Client: The site on this flavodoxin, from a Clostridiales bacterium, has a distinctive loop phenylalanine flanked by a histidine and a proline. I have a nanobody for it, numbered sequentially along the chain.

The target: MNVGIIIFSRTGNTLSVAEKVRDACLAQGHTAVIERISAENEDPNSKLPVRLKNAPDPVRFDAVIFGAPVQGFSLSPIVKAYLTQIPQITGKEVGCFVTQHFPKPWMGGKQAAKQMCSLCQSKGVVVAEIGIINWMNKSRKGQIDDVASMLSRIGG

The starting nanobody: QVQLVETGGGLVQPGGSLKLSCAASGSSFSFGYMGWYRQAPGKQRELVATMFIDGEIFSEDSVKGRFTISRDNAKNTVYLQMNSLKPEDTAVYYCNAASMENPGFDYWGQGTQVTVSS

In silico complex, binder last:
């Protein structure tokens, strides 16, 4: 399948996970590319409305994997804005992952994952698989490997 | 408008101590966590310690036993007591906080310099 891995990453943590997901997708025989979301103002303190600078088109791909950081117990506002403005993606295979700093998913990762699933549902898809990576967890490498393996089976 | 202000940085000799403070202003809500990150020149910003409102603490292994985080929730203030300081602790220390009552914001201070010089 032609897989798009569409992410926002401010500190590089989400990008690091996306790279492992891409490599796992390639090993499964998919075509996989990472596409980055960016905004004109990425300051996490800002209350200004999000204005996207780069918003990759998910329609180009057979399958899409969305990746986002947690910000303030919640899904990144930049990823929220992106998922809100994309076209309907009905019929595509969709997976997701979120990255958070702290080891327990209920500290922000579960909320961000729920928000991401709801936004995807509003665009005509049910998210098949969603991963949560806890950056400060001692088992982080294993979490990343498991999430990458799970998401690499998209469409299968 | 929420503002985090760090104080207590400075120059200290190895083995010395400093206490950092970070007070939050402009908020009518409490913070689910408050904590400290640091960034040495040419390095990525890294977690030092974070304290959740329920008292749970996460800290980096290299500072365990030397640094103690505490909070005064009534003052929306977090502290970092740094003992047995080493040259490798030299960095800008940033206060960080987030609230479940105002989700989606990841507040950062401007930073305070800590220099440990032999």
């Amino acid at each position: 399948m032609n897989v798009g891995i569409i992410i926002f990453s401010r500190t590089g943590n989400t990008l690091s996970v996306a790279e492992k997901v891409r490599d796992a997708c390639l090993a499964q025989g998919h075509t996989a590319v990472i596409e980055r979301i960016s905004a004109e103002n990425e300051d996490p303190n800002s209350k200004l409305p999000v204005r996207l600078k780069n918003a990759p088109d998910p329609v180009r791909f057979d399958a899409v994997i969305f990746g986002a950081p947690v910000q303030g117990f919640s899904l990144s506002p930049i990823v929220k804005a992106y998922l809100t403005q994309i076209p309907q993606i009905t019929g595509k295979e969709v997976g997701c992952f979120v990255t958070q700093h702290f080891p327990k998913p209920w500290m922000g990762g579960k909320q961000a994952a729920k928000q991401m699933c709801s936004l995807c549902q509003s665009k005509g898809v049910v998210v098949a698989e969603i991963g949560i990576i806890n950056w400060m967890n001692k088992s982080r490498k294993g979490q990343i490997d498991d999430v990458a393996s799970m998401l690499s089976r998209i469409g299968g | 408008q929420v503002q985090l202000v760090e104080t207590g940085g400075g120059l200290v000799q190895p083995g010395g101590s400093l206490k950092l403070s970070c007070a939050a202003s402009g908020s009518s809500f409490s913070f689910g966590y408050m904590g400290w990150y640091r960034q040495a020149p040419g390095k990525q910003r890294e977690l030092v310690a974070t304290m959740f409102i329920d008292g749970e603490i996460f800290s980096e292994d290299s500072v365990k036993g030397r640094f103690t985080i505490s909070r005064d929730n009534a003052k929306n203030t977090v502290y970092l007591q740094m003992n047995s300081l080493k040259p490798e602790d030299t960095a800008v220390y940033y206060c960080n906080a987030a609230s479940m009552e105002n989700p989606g914001f990841d507040y950062w201070g401007q930073g305070t310099q800590v220099t440990v010089s032999s």

Consultant: That is the target's Phe102, which sits against the binder's Tyr33, Thr50, Phe52 and Phe58. The binder's CDR3 lies along the target's Gln71 to Phe73. All structures and outcomes here are computed, and none has been tested experimentally.

Client: Does P103N give the target a stronger partner than the starting baseline?

Consultant: No, a weaker one is predicted. This CDR3 proline only grazes the target's Gly72 and Ser74, yet the variant has no reliable pose. Proline's rigidity may help shape the loop in this setting.

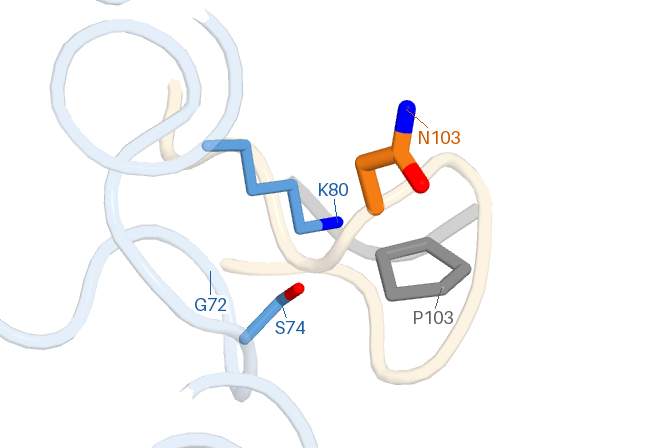
P103N on the earlier pose near the target's Gly72 and Ser74, with the old side chain gray, the new one orange and target residues blue. In every panel, a dashed line is a polar contact in that particular model; the text goes by what most predictions agree on, which may be fewer bonds.

Client: Could G104L boost binding?

Consultant: No, it is predicted to reduce it. The backbone of this CDR3 glycine hydrogen-bonds to the target's Gln71 and Gly72. Leucine gives no dependable pose, perhaps because such a close approach leaves little room for a side chain.

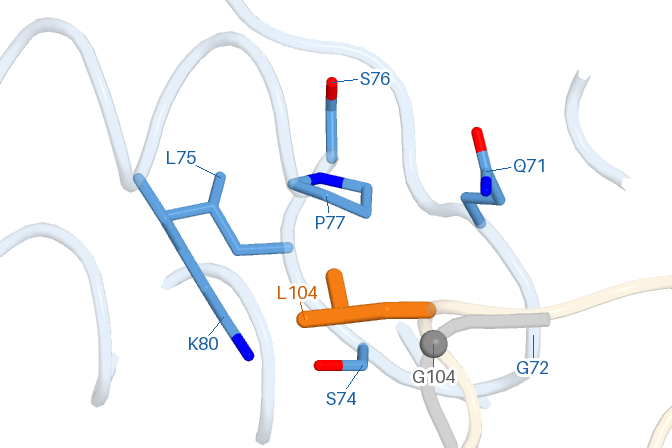
G104L on the earlier pose, near the target's Gln71, Gly72 and Ser74.

Client: Is binding preserved with S99G, M100S and F105A?

Consultant: No, predicted binding falls. In CDR3, Ser99 brushes the target's Gly72 and Phe73, Met100 rests on Phe73, and Phe105 on the target's Ser46 and Lys47. Shrinking them together may remove useful packing, but the pose is uncertain and no single change can be blamed.

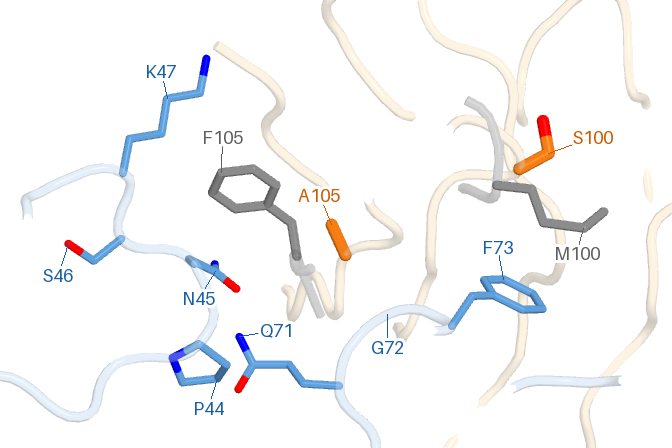
F105A and M100S on the earlier pose, near the target's Ser46, Lys47 and Phe73.

Client: Would D106E bind weaker than the baseline, or stronger?

Consultant: Stronger, by prediction, so it becomes the baseline. This CDR3 residue keeps its backbone hydrogen bond with the target's Pro44 and its contact with Gln71, now also leans on Pro44, and forms a salt bridge with Arg10. Glutamate's extra carbon plausibly supplies the reach. Elsewhere, the binder's Asp54 gains a salt bridge with the target's Lys104, while its Trp108 loses a hydrogen bond to the target's Asn45.

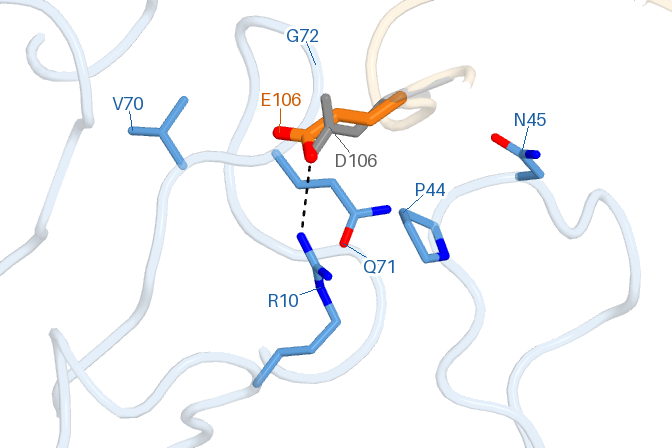
D106E with the target's Arg10, Pro44 and Gln71.

Client: Do A98L, G104L and F105D make a stronger partner?

Consultant: No, a far weaker one is predicted, with no trustworthy pose. In CDR3, Ala98 sits against the target's Phe73, Gly104 bonds to Gln71 and Gly72, and Phe105 covers Asn45 to Lys47. G104L already hurts alone, and the added bulk and charge of the others may compound it.

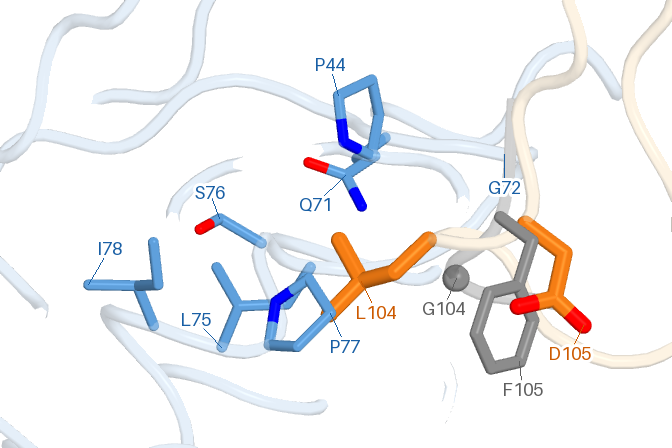
G104L and F105D on the earlier pose, near the target's Pro44, Gln71 and Gly72.

Client: Could F105V boost binding?

Consultant: No, predicted binding stays level, and the baseline stands. Valine gives up the ring's contacts with the target's Asn45 to Lys47 and only skims Gln71 and Gly72, while the binder's Trp108 regains its bond to Asn45. The ring appears dispensable.

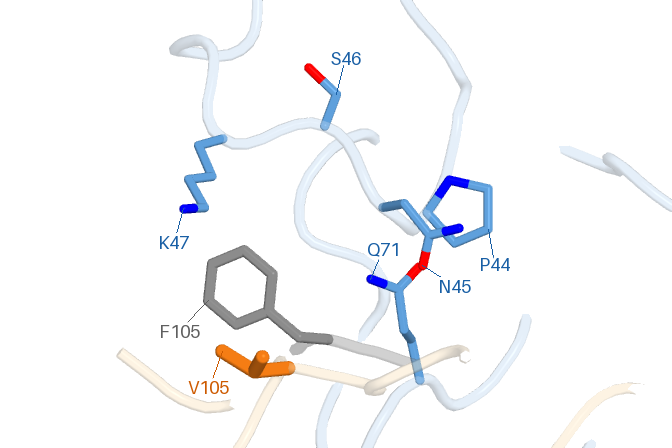
F105V with the target's Asn45, Ser46, Lys47 and Gln71.

Client: Is binding preserved with Y107F?

Consultant: Yes, it is predicted to be essentially unchanged, so Tyr107 stays. This CDR3 tyrosine rests against the target's Asn45, which phenylalanine touches only faintly. The hydroxyl seems to add little.

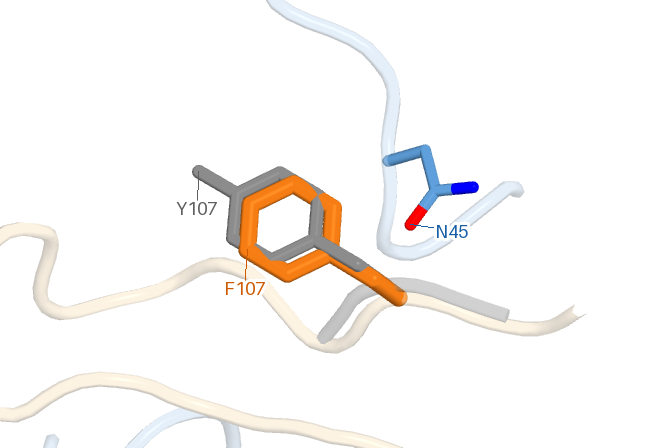
Y107F beside the target's Asn45.

Client: Would F52H bind weaker or stronger?

Consultant: Far weaker, the prediction says. Phe52 in CDR2 nestles among the target's Phe102, Lys104, Trp106 and Met107. Histidine yields no settled pose, and its smaller, polar ring probably suits this largely hydrophobic patch poorly.

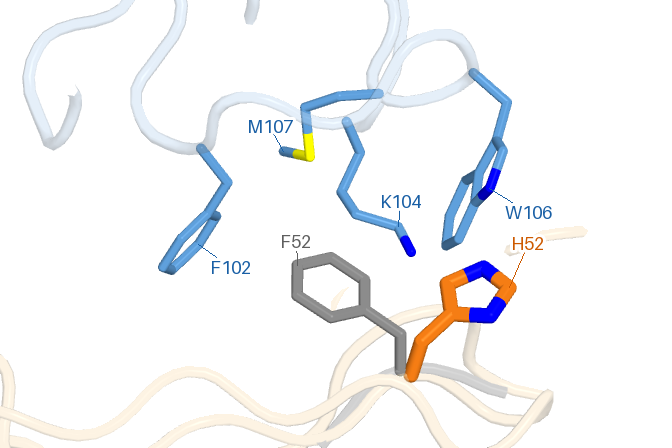
F52H on the earlier pose, among the target's Phe102, Lys104, Trp106 and Met107.

Client: Does T50D give the target a stronger partner?

Consultant: No, a much weaker one is expected. Thr50 in CDR2 lies against the target's Phe102, and the variant cannot be placed reliably. Burying a carboxylate beside that ring is probably costly, since it sheds water without gaining a countercharge.

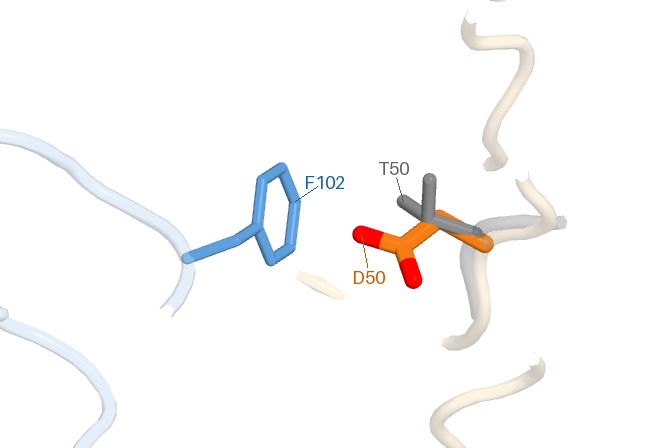
T50D on the earlier pose, beside the target's Phe102.

Client: Could Y33F, D54G and S99D boost binding?

Consultant: No, they are predicted to reduce it. Tyr33 in CDR1 meets the target's Phe73 and Met107, Asp54 in CDR2 pairs with Lys104, and Ser99 grazes Gly72 and Phe73. The pose is unresolved, and the lost hydroxyl, lost salt bridge or new charge could each contribute.

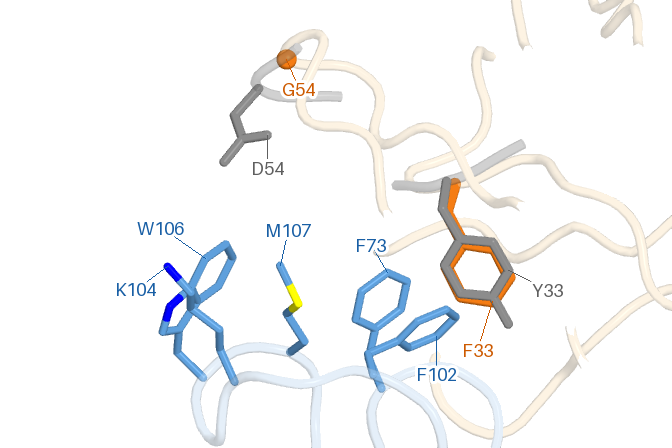
Y33F and D54G with the target's Phe73, Lys104 and Met107.

Client: Is binding preserved with G32F, F52M and N102D?

Consultant: No, it drops in the prediction, without a credible pose. Gly32 in CDR1 hardly reaches the target's Phe73 and Trp106, and Asn102 in CDR3 hardly reaches Lys47. Losing the binder's Phe52 ring from the hydrophobic patch is a plausible cause, though it is not isolated here.

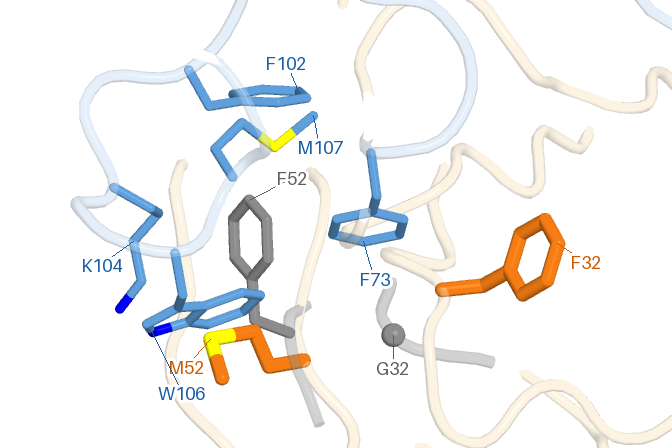
F52M and G32F on the earlier pose, near the target's Phe73, Phe102 and Trp106.

Client: Would F58V, M100R and P103N together bind weaker or stronger?

Consultant: Far stronger, by prediction, and this design becomes the baseline. The pose shifts. In CDR2, Val58 keeps the old contacts with the target's Phe102 and Pro103, trading Lys104 for Met107 and Met136. Like methionine, Arg100 lies against the target's Phe73, but it also hydrogen-bonds to the backbone of Trp106 and, through its own backbone, to Gln111. Arginine suits this by pairing a greasy stem with a polar tip.

The binder's Asn103 forms a backbone hydrogen bond to the target's Ser74, where proline only brushed past. The binder's Tyr33 moves from the target's Met107 to Gly72 and Phe102, and its Tyr37 loses a bond to the target's His101. Since P103N alone fares worse, context evidently matters, and the credit belongs to the combination.

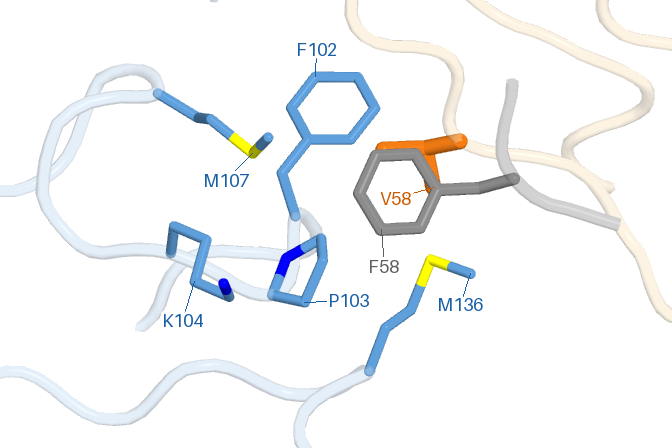
F58V with the target's Phe102, Pro103, Met107 and Met136.

Client: Does N103T make a stronger partner?

Consultant: No, a far weaker one is predicted. The backbone bond to the target's Ser74 disappears, leaving faint contact with Phe73, Ser74 and Gln111. Threonine's branching close to the backbone may disfavor the loop shape this pose needs.

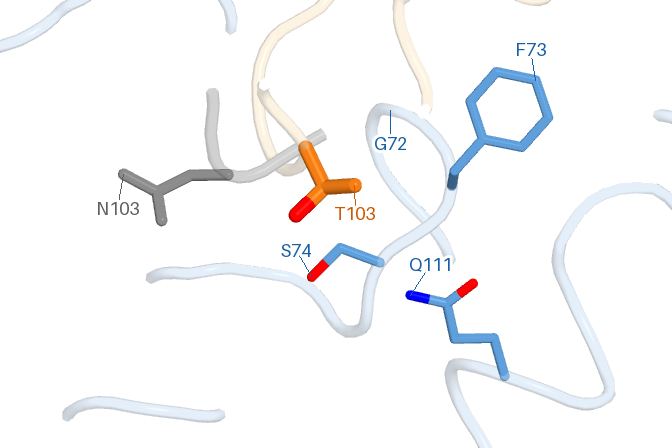
N103T near the target's Phe73, Ser74 and Gln111, with the old binder laid onto the new pose.

Client: Could Y33E boost binding?

Consultant: No, a large loss is expected. The binder's Tyr33 spans the target's Gly72, Phe73 and Phe102. Glutamate gives no convincing pose, probably because it puts a charge where a ring lay between aromatic neighbors.

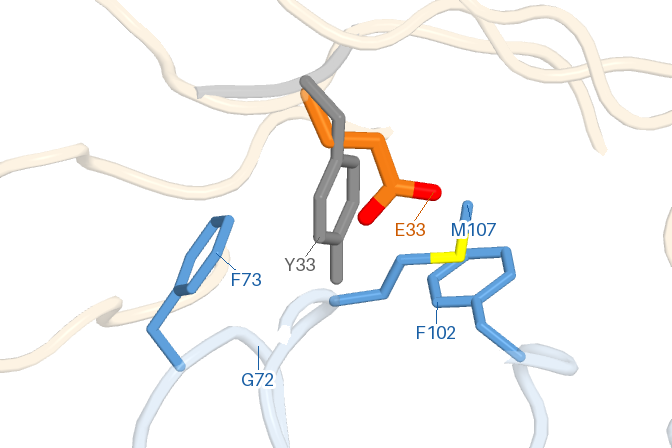
Y33E on the earlier pose, near the target's Gly72, Phe73 and Phe102.

Client: Is binding preserved with S59N, A98Y and Y107R?

Consultant: No, predicted binding falls sharply, and the pose is uncertain. Ser59 in CDR2 only skims the target's Met136, and the binder's Tyr107 now has no steady contact. Its Ala98 fits against the target's Gly72 and Phe73, so crowding there is a reasonable but unproven guess.

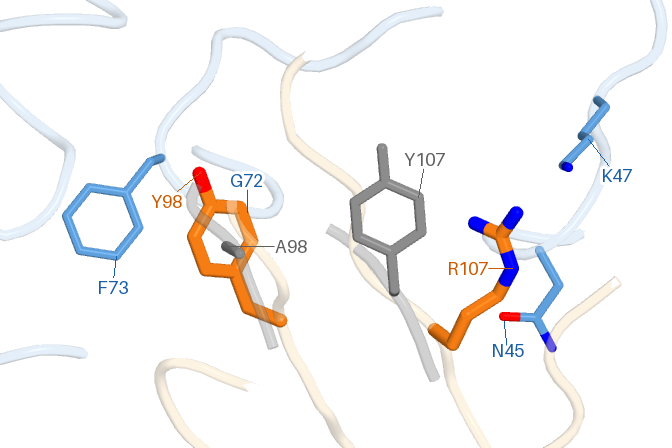
A98Y and Y107R with the target's Asn45, Gly72 and Phe73.

Client: Would T50N, A98V and N103W bind weaker or stronger?

Consultant: Much weaker, as modelled, with no firm pose. The changes disturb the binder's contacts with the target's Phe102, Phe73 and Ser74, respectively. Added polarity at 50 or bulk at 98 and 103 could be responsible.

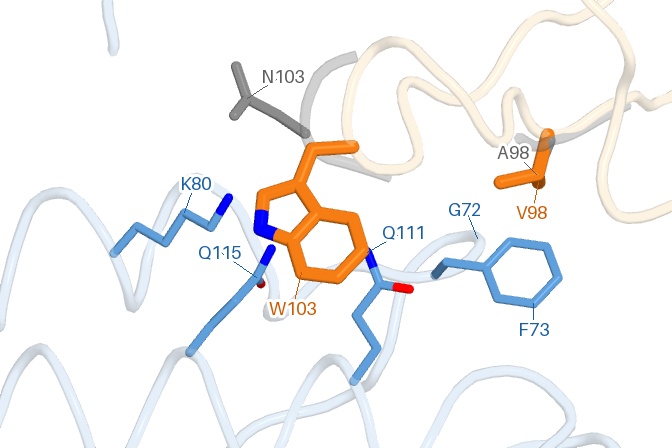
N103W and A98V on the earlier pose, near the target's Gly72, Phe73 and Gln111.

Client: Do F52W, S99W and R100F give the target a stronger partner?

Consultant: No, a far weaker one is predicted, and no pose stands out. The binder's Phe52 already meets the target's Phe102 and Met107, while its Ser99 grazes Phe73. The tryptophans may be too large, and phenylalanine cannot make arginine's side-chain bond to the target's Trp106 backbone.

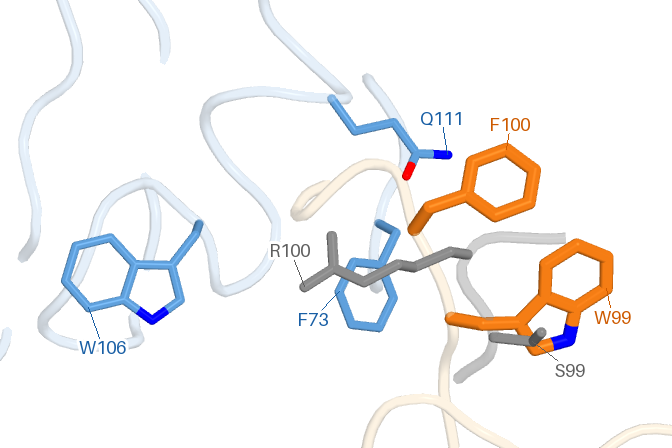
R100F and S99W on the earlier pose, near the target's Phe73, Trp106 and Gln111.

Client: Which design is best overall?

Consultant: The one carrying D106E, F58V, M100R and P103N. It is predicted to bind far better than the start, with moderate confidence in the interface.

Its sequence: QVQLVETGGGLVQPGGSLKLSCAASGSSFSFGYMGWYRQAPGKQRELVATMFIDGEIVSEDSVKGRFTISRDNAKNTVYLQMNSLKPEDTAVYYCNAASRENNGFEYWGQGTQVTVSS

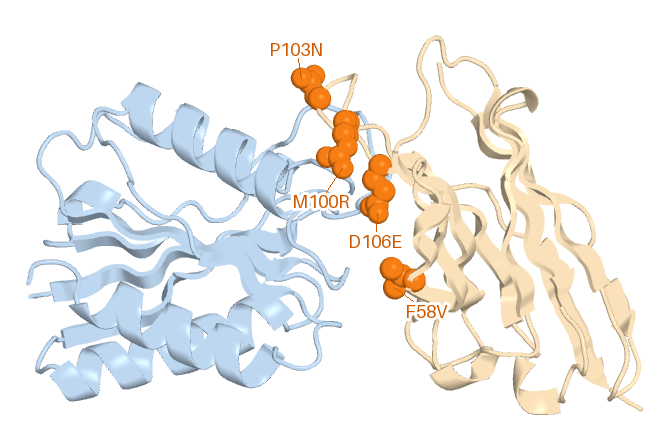
The whole final complex, with the target pale blue, the binder pale orange and the side chains that differ from the start as orange spheres.

Client: What does this target want from a binder?

Consultant: The predictions favor a mostly hydrophobic cover over the target's Phe73, Phe102 and Met107. On the binder, that means aromatic Tyr33 and Phe52, small uncharged Thr50, and nonpolar Leu47 and Val58. Against the target's Gly72 and Phe73, they favor compact Ala98 and Gly104, though 98 is only ever changed alongside other positions.

Around that core, they favor the binder's long, hydrogen-bonding Arg100 and its Asn103, which arrive together with Val58. Glutamate beats aspartate at 106, although its salt bridge is absent from the final model, where it rests on the target's Gln71 and Gly72. Positions 105 and 107 tolerate valine and phenylalanine, at least before the pose shifts.

The predictions argue against acidic residues at 33 or 50, histidine at 52, threonine at 103, and added bulk at 104 or, less certainly, 98.